A minibinder against a HEPN domain-containing protein, one mutation at a time

The target was a HEPN domain-containing protein from Micrococcales, and the sequence used here may be only one domain of it. The binder was a minibinder of 94 residues. Every structure and every verdict on binding below was computed, and nothing was measured in a laboratory.

Target sequence: MSPWAQGITTVDTLVGQGQLERVPVNADAAASMIAQARRHLVSAETLAPSDVVLAYDALHAANRKALTAVLLAQGLRPTRAGGHTAVHEAARAQLDPPLGKVVAPYSRIRRIRNAGDYLDDITSTTEDVLADLPLCRAIVDAAAKVLGHMPPY

The site combined several neighboring pieces of the target. One was the loop at the very start of the chain, Met1 to Gln6, with Trp4 as its large aromatic residue. Another was the stretch around Pro97, Pro98 and Leu99. The third lay near the end of the chain, with Lys145 and Val146 on a helix and His149, Met150 and Pro151 in the loop after it. Much of this surface was nonpolar, but its exposed backbone also offered hydrogen bonds.

Starting binder sequence: SLFDSENYANAIRITPLAGDMLRVILADKGEPDPEKYGIVVETSAEVFKKEYEKNRDFFAKNSEISDDGLTIYFKKDASLAKLQNFLMTLLMSS

This is the structural model for those sequences.
């Protein structure tokens, strides 16, 4: 089977730049990352009343692991140089359309998490976490649904 | 058959299932085990028809349908990215 053709030029560029790397396909690792992402969604909901900053850490971790699972299913992994940005760029290239709207909150959630970590910004509220939770669950659900359908790179 | 020629590459195979559902498989036309090595999605006949109609011009230009209507053969130069996007859209609409 040919590799996933949508976004292939972007993925090739990320690999060539050392932001993604090829690894053996590992379906169990991909499934494990989805399971971890779902646990992070539960943690975010639990933390929302008492620790909004850590709740957003959990939401972002859920999103990142979900999109990383899609890459692992194809035999790809983000490098330290690529980090969370390469994961998002690859996901947009490979899945938009039709998942652009579903994936779009990724960058905003990451920025909120970063503000909490670096700037001691606590303007986000419990209600903000709870409003963002279904958006993050949608990312995890979409990733879980598509990862088994994407051929190895 | 007409579809064995070098001018065709990928095929969408459709298997009717219970409850007005379809198994839709994108694979190389010569793939001997498309359920194992193809991209396999299940969707309703209603969703399939809707998405097919949205892409009618693409299918008309790039494909031919088998006599039994259960295999759609794509010309060699048809965009694989469009085919994969079509299957992903079926998956997400189910």

The starting binder met the target mainly through its second helix, where Leu80, Ala81, Gln84, Asn85, Met88, Leu91 and Met92 faced the site. Ile39 and Val40, on the third strand, added contacts near Trp4, His149 and Pro151. Each candidate below was compared with the running best, and its mutations were carried forward only if it was predicted to bind better.

Under Y37F + M88K, binding to the target was predicted to be much worse, so the starting design remained the running best. The binder's Met88, on helix 2, had rested against the target's Trp4, Leu95 and Pro98, while Tyr37, in a loop, had only grazed Met1. The modeled variant had no reliable position on the target. A charged lysine probably suits that nonpolar patch poorly, but the pair does not separate the two mutations.

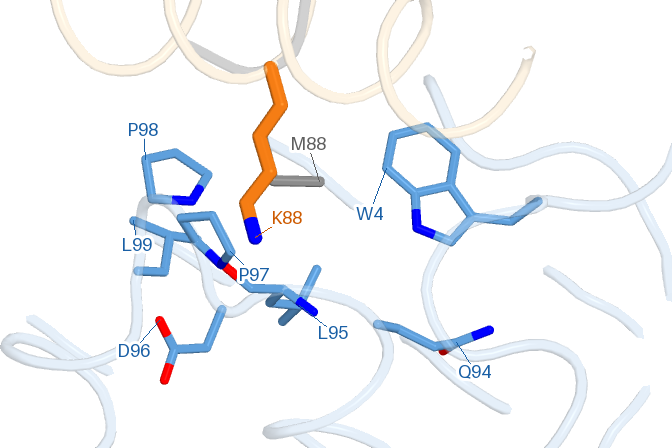
Close-up of M88K, laid onto the earlier design's pose, with the old side chain in gray, the new one in orange and target residues Trp4, Gln94, Leu95, Asp96, Pro97, Pro98 and Leu99 in blue. Dashes in these pictures mark polar contacts in a single prediction; the text counts only contacts that most of the models share.

In silico, the V40K variant's predicted affinity was on par with the running best, and the mutation was not carried forward. Val40 sat on strand 3, where its backbone made a hydrogen bond to the target's His149. Lys40 kept that bond. Since the backbone made the contact, a change of side chain may have mattered little here.

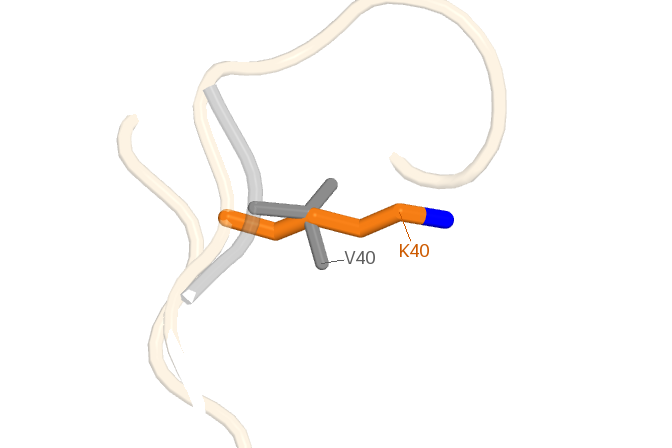
Close-up of V40K, where no target residue is close enough to be drawn.

What happened to predicted binding with L80W was that it went down sharply, and the running best stayed as it was. Leu80, on helix 2, had lain against the target's Ala5. With tryptophan there, the model no longer placed the binder reliably. Tryptophan is much larger than leucine, so crowding against the target's first loop is a reasonable inference.

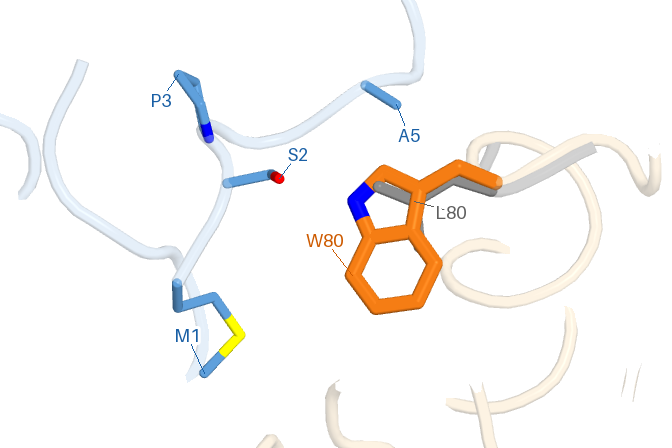
Close-up of L80W, with target residues Met1, Ser2, Pro3 and Ala5.

When V41L was modeled, the predicted stability of the complex with the target was essentially unaffected, and the mutation was set aside. Val41, on strand 3, had made only slight contact with His149, and Leu41 made none that lasted. Elsewhere, the binder's Gln84 gained a hydrogen bond to the backbone of the target's Gln6, while Ile39 lost Pro151 and Asn85 lost its bond to Gln6. This mixture of small gains and losses fits a level result.

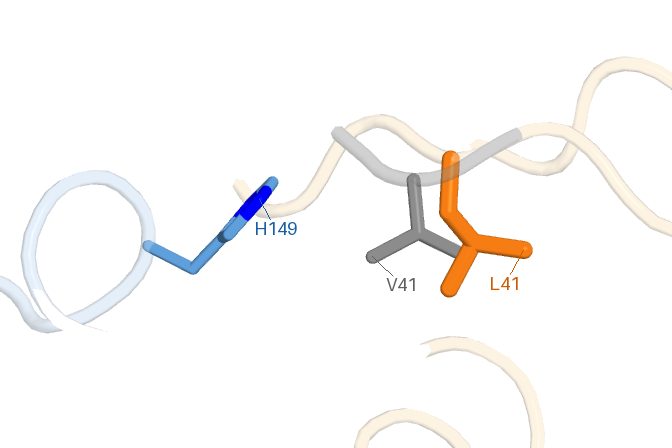
Close-up of V41L, with target residue His149.

Under N85M, binding to the target was predicted to be better, and the mutation was carried forward. Asn85, on helix 2, had made hydrogen bonds to the target's Gln6 and to the backbone of Pro97. Met85 gave up both and rested against Pro97 instead. A nonpolar side chain probably suits that proline better. On strand 2, the binder's Leu26 and Asp28 also came into contact with Met1, and Asp28 made a hydrogen bond to the backbone of Ser2.

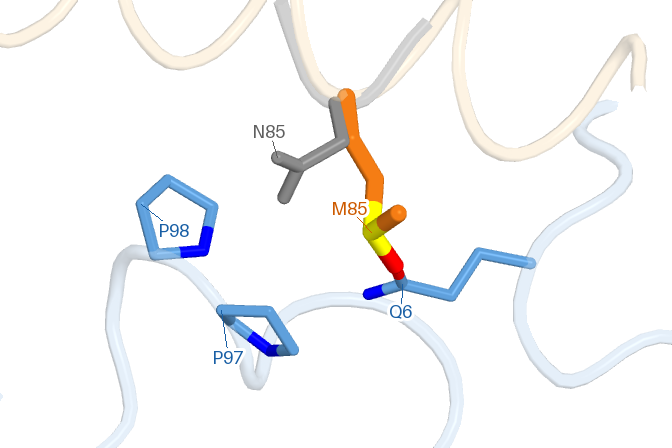
Close-up of N85M, with target residues Gln6, Pro97 and Pro98.

In silico, the Y37H variant's predicted affinity declined relative to the running best, which therefore kept its tyrosine. Residue 37 sat in a loop and made only marginal contact with the target's Met1, both as tyrosine and as histidine. The contacts do not explain the decline.

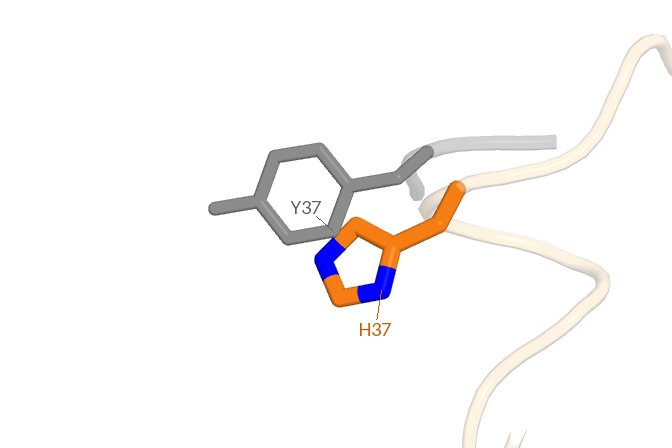
Close-up of Y37H, where no target residue is close enough to be drawn.

What happened to predicted binding with I39L + V40I was that it went down, so neither mutation was kept. Both residues sat on strand 3. Ile39 had touched the target's Met1, Trp4 and Pro151, whereas Leu39 touched Trp4 and His149. Ile40 kept the backbone hydrogen bond to His149. Leu26 also lost its contact with Met1, and Asp28 its bond to the Ser2 side chain. Gln84 exchanged a bond to the backbone of Pro3 for one to that of Gln6. Weaker contact with the target's first residues may have contributed, but the two mutations cannot be told apart.

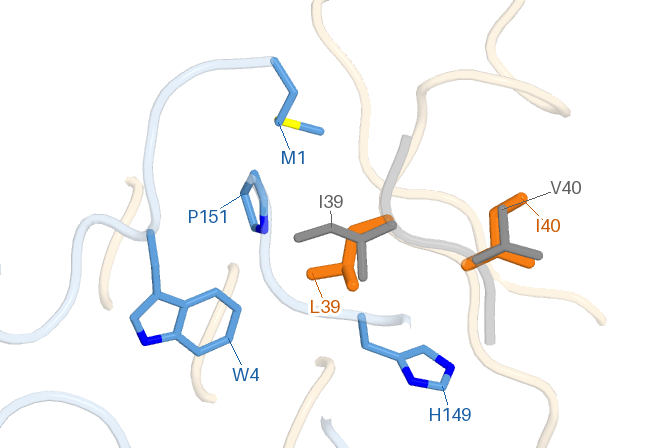
Close-up of I39L and V40I, with target residues Met1, Trp4, His149 and Pro151.

When L26A was modeled, the complex with the target was predicted to be destabilized, and Leu26 stayed in the running best. This strand 2 leucine had lain against the target's Met1, and the alanine made no lasting contact. Alanine is probably too small to cover the methionine. Asp28 also lost its hydrogen bonds to Ser2, and Ile39 lost Pro151, while Gln84 gained a bond to the backbone of Gln6.

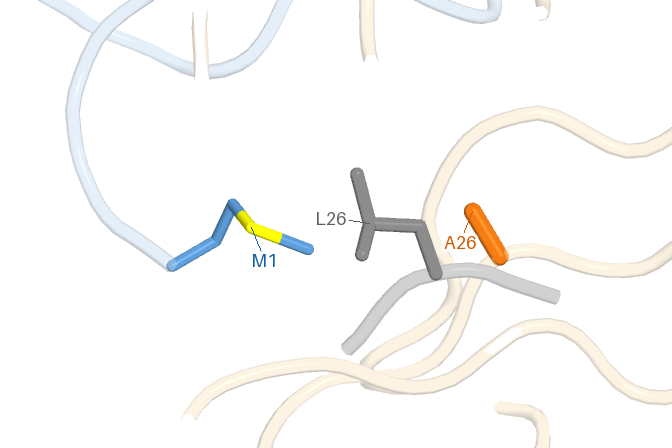
Close-up of L26A, with target residue Met1.

Under L91V, binding to the target was predicted to be much better, and valine was carried forward. Leu91, on helix 2, had touched the target's Lys145, Val146 and His149. Val91 kept Lys145 and His149, along with the backbone hydrogen bond to Lys145, but lost Val146. The gains came elsewhere: a backbone-to-backbone bond between the binder's Tyr37 and Met1, contact between Ile39 and His149, and contact between Gln84 and Met1. The smaller valine may have let the binder settle closer at those points, though that is only an inference.

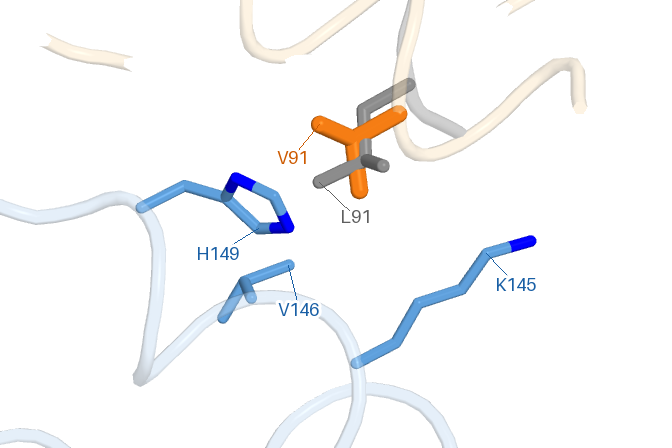
Close-up of L91V, with target residues Lys145, Val146 and His149.

In silico, the Q84D variant's predicted affinity declined steeply relative to the running best, and glutamine was retained. From helix 2, Gln84 had touched the target's Met1 and Trp4, and its side chain had made hydrogen bonds to the backbone of Ser2, Pro3 and Ala5. With aspartate the binder had no dependable placement. Aspartate is shorter and negatively charged, so it probably could not replace that set of contacts.

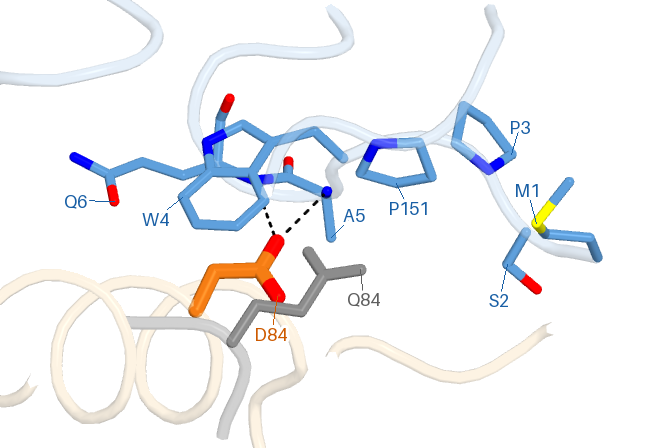
Close-up of Q84D, with target residues Met1, Ser2, Pro3, Trp4, Ala5, Gln6 and Pro151.

What happened to predicted binding with M92L + S94T was that it went up, and both mutations joined the running best. Met92, on helix 2, had touched the target's Leu99 and Lys145, and Leu92 kept only Leu99. Ser94, in the loop at the end of the chain, had made a backbone hydrogen bond to Lys145, where Thr94 made only light contact. Met85 moved from Pro97 to Trp4. The listed contacts do not account for the gain, and neither mutation can claim it alone.

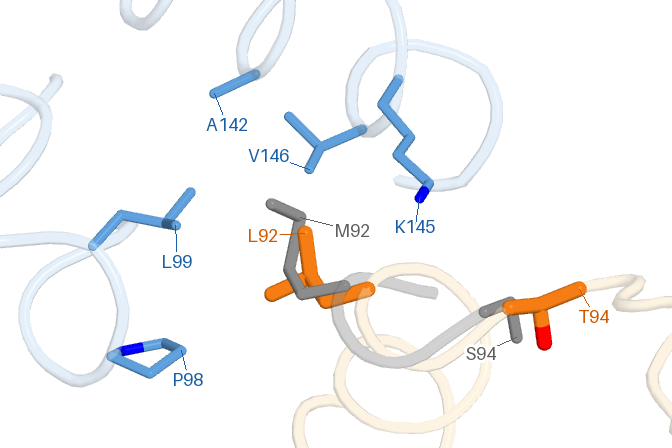
Close-up of M92L and S94T, with target residues Pro98, Leu99, Ala142, Lys145 and Val146.

When Q84V was modeled, the complex with the target was predicted to be strongly destabilized, and the running best kept Gln84. The glutamine still touched Met1 and Trp4 and still made its side-chain bonds to the backbone of Ser2, Pro3 and Ala5. The valine variant could not be placed with confidence. Valine's side chain cannot form hydrogen bonds, which probably left that backbone unsatisfied.

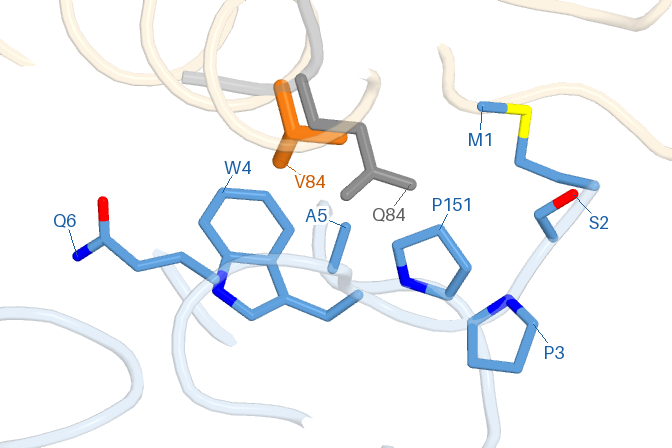
Close-up of Q84V, laid onto the earlier design's pose, with target residues Met1, Ser2, Pro3, Trp4, Ala5, Gln6 and Pro151.

Under E31L, binding to the target was predicted to be much worse, and the glutamate stayed. Glu31 sat in a loop and made only a faint contact with the target's Met1, yet the leucine variant had no trustworthy position. So slight a contact does not explain so large a loss.

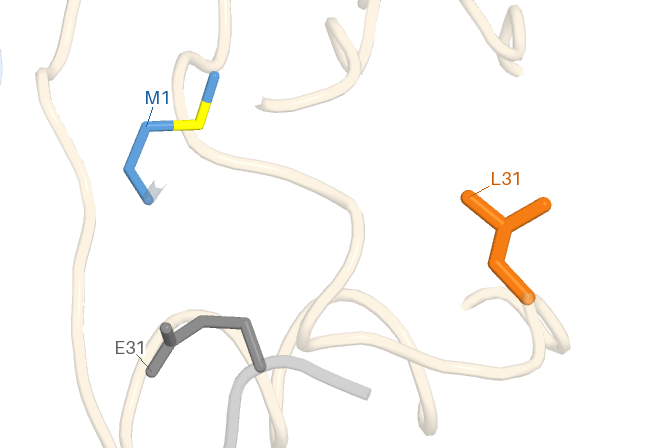
Close-up of E31L, laid onto the earlier design's pose, with target residue Met1.

In silico, the V40N variant's predicted affinity declined relative to the running best, so Val40 remained. Asn40, on strand 3, kept the backbone hydrogen bond to the target's His149. The losses were elsewhere: Tyr37 lost its backbone bond with Met1, and Gln84 lost its contact with Met1 and its bond to the backbone of Ser2. Polarity alone is not a sufficient explanation, because lysine had been tolerated at this position in the starting design.

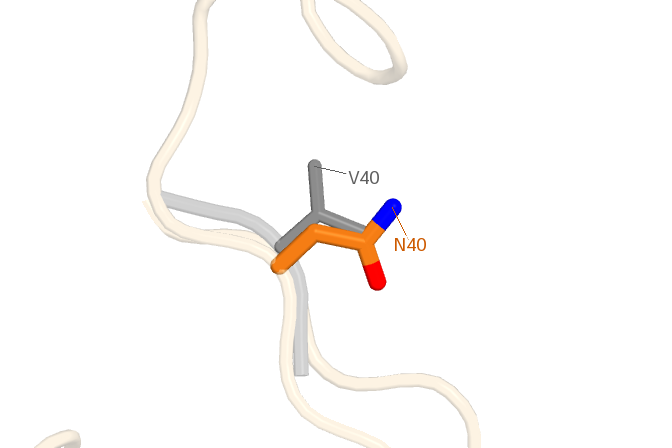
Close-up of V40N, where no target residue is close enough to be drawn.

What happened to predicted binding with D28L + T94M was that it fell sharply, and both mutations were dropped. Asp28, on strand 2, had touched Met1 and Ser2 and had made hydrogen bonds to both the backbone and the side chain of Ser2. Thr94 had touched Lys145 only lightly. The variant had no reliable position. Leucine's side chain cannot make hydrogen bonds, a likely part of the loss, though the pair leaves the shares unresolved.

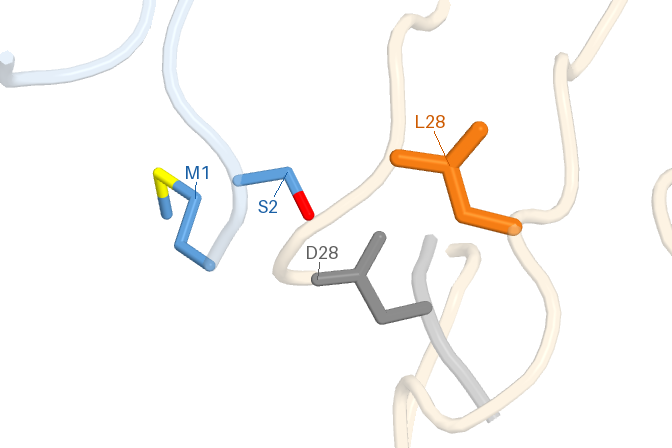
Close-up of D28L, with target residues Met1 and Ser2.

When Y37F + V40G was modeled, the complex with the target was predicted to be strongly destabilized, and the running best was unchanged. Phe37 lost the backbone bond with the target's Met1 and kept only a light touch, while Gly40 held its backbone bond to His149. Gln84 lost Met1 and the backbone of Ser2, and Val91 lost its backbone bond to Lys145. The damage was spread across the interface, and the pair does not show which mutation caused it.

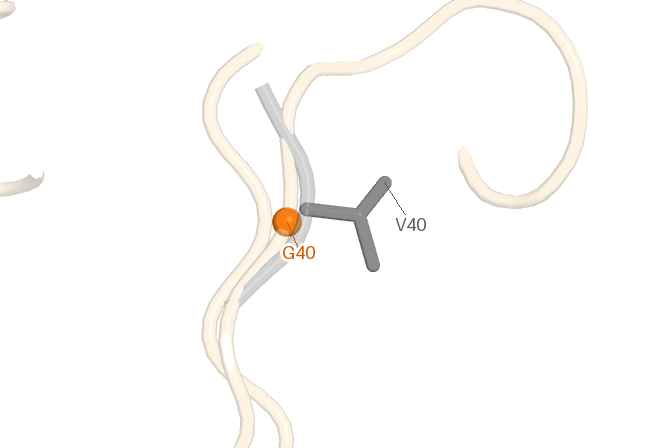
Close-up of V40G, where no target residue is close enough to be drawn.

Under M85N + L92I, binding to the target was predicted to be worse, so Met85 and Leu92 stayed. On helix 2, Met85 had touched the target's Trp4 and Pro98, whereas Asn85 made a hydrogen bond to Gln6. Ile92 kept Leu99 and gained Pro98 and a backbone bond to Lys145, and Met88 also gained Pro98. Against this, Asp28 lost all its contacts with Met1 and Ser2. Trading a nonpolar side chain for a polar one beside Trp4 and Pro98 may have hurt, but the mutations were not separated.

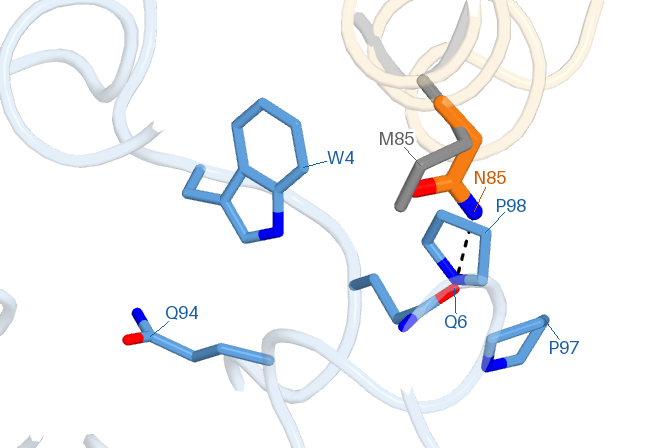
Close-up of M85N, with target residues Trp4, Gln6, Gln94, Pro97 and Pro98.

In silico, the A81F variant's predicted affinity declined steeply relative to the running best, and alanine was kept. Ala81, on helix 2, had touched the target's Ala5 and Gln6, while Phe81 touched only Gln6. Asp28 lost its contacts with Met1 and Ser2 as well. Phenylalanine is far bulkier than alanine, and it probably disturbed a close fit.

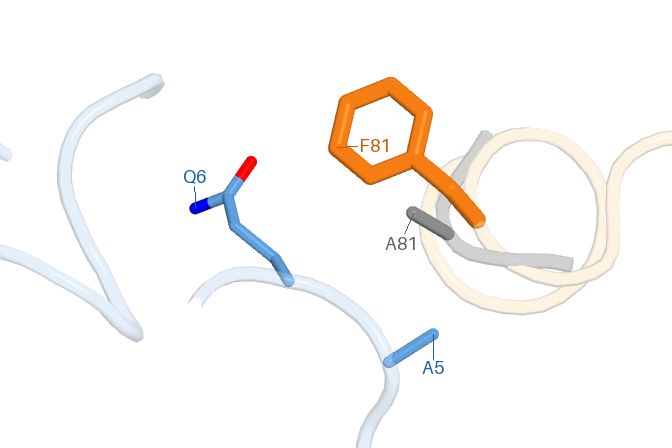
Close-up of A81F, with target residues Ala5 and Gln6.

The overall best was therefore the starting design with N85M + L91V + M92L + S94T, and it was predicted to bind much better than the start.

Best binder sequence: SLFDSENYANAIRITPLAGDMLRVILADKGEPDPEKYGIVVETSAEVFKKEYEKNRDFFAKNSEISDDGLTIYFKKDASLAKLQMFLMTLVLST

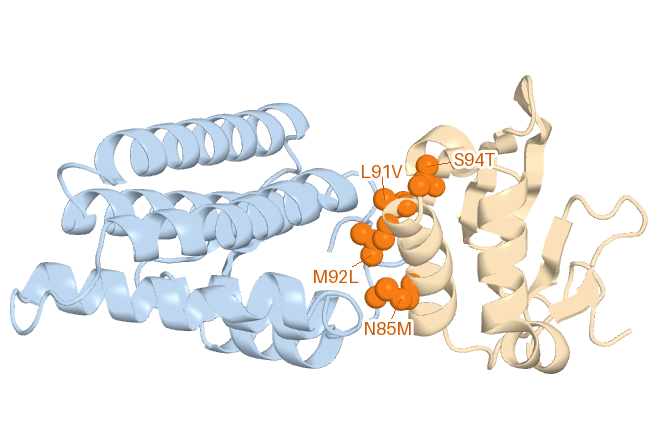
The whole complex, with the target in pale blue, the binder in pale orange and the side chains that differ from the start as orange spheres.

Taken together, the predictions favor a binder that holds the target's first loop with both polar and nonpolar contacts. Position 84 needs a glutamine, which is neutral and able to make hydrogen bonds to the loop's backbone; aspartate and valine both failed badly in the models. Leu26 should stay large enough to cover Met1. Asp28 appears valuable for its bonds to Ser2, although its replacement was only modeled alongside another mutation.

On helix 2, the predictions favor small Ala81 and mid-sized Leu80 beside Ala5, and bulky aromatic residues are best avoided at both positions. Methionine suits position 85, near Trp4 and the prolines, better than asparagine did in the starting design. Compact Val91 is favored near Lys145 and His149. Met88 probably should stay nonpolar, but its lysine mutation came with a second change. Leu92 and Thr94 are supported only as a pair.

On the strand and loops, the backbone bond from position 40 to His149 is worth keeping but does not secure binding by itself: asparagine kept it and was still predicted to be worse. Tyr37 and Glu31 are best left alone, even though their contacts do not fully explain why. Ile39 is a sensible choice, with the doubt that its only replacement was modeled together with V40I.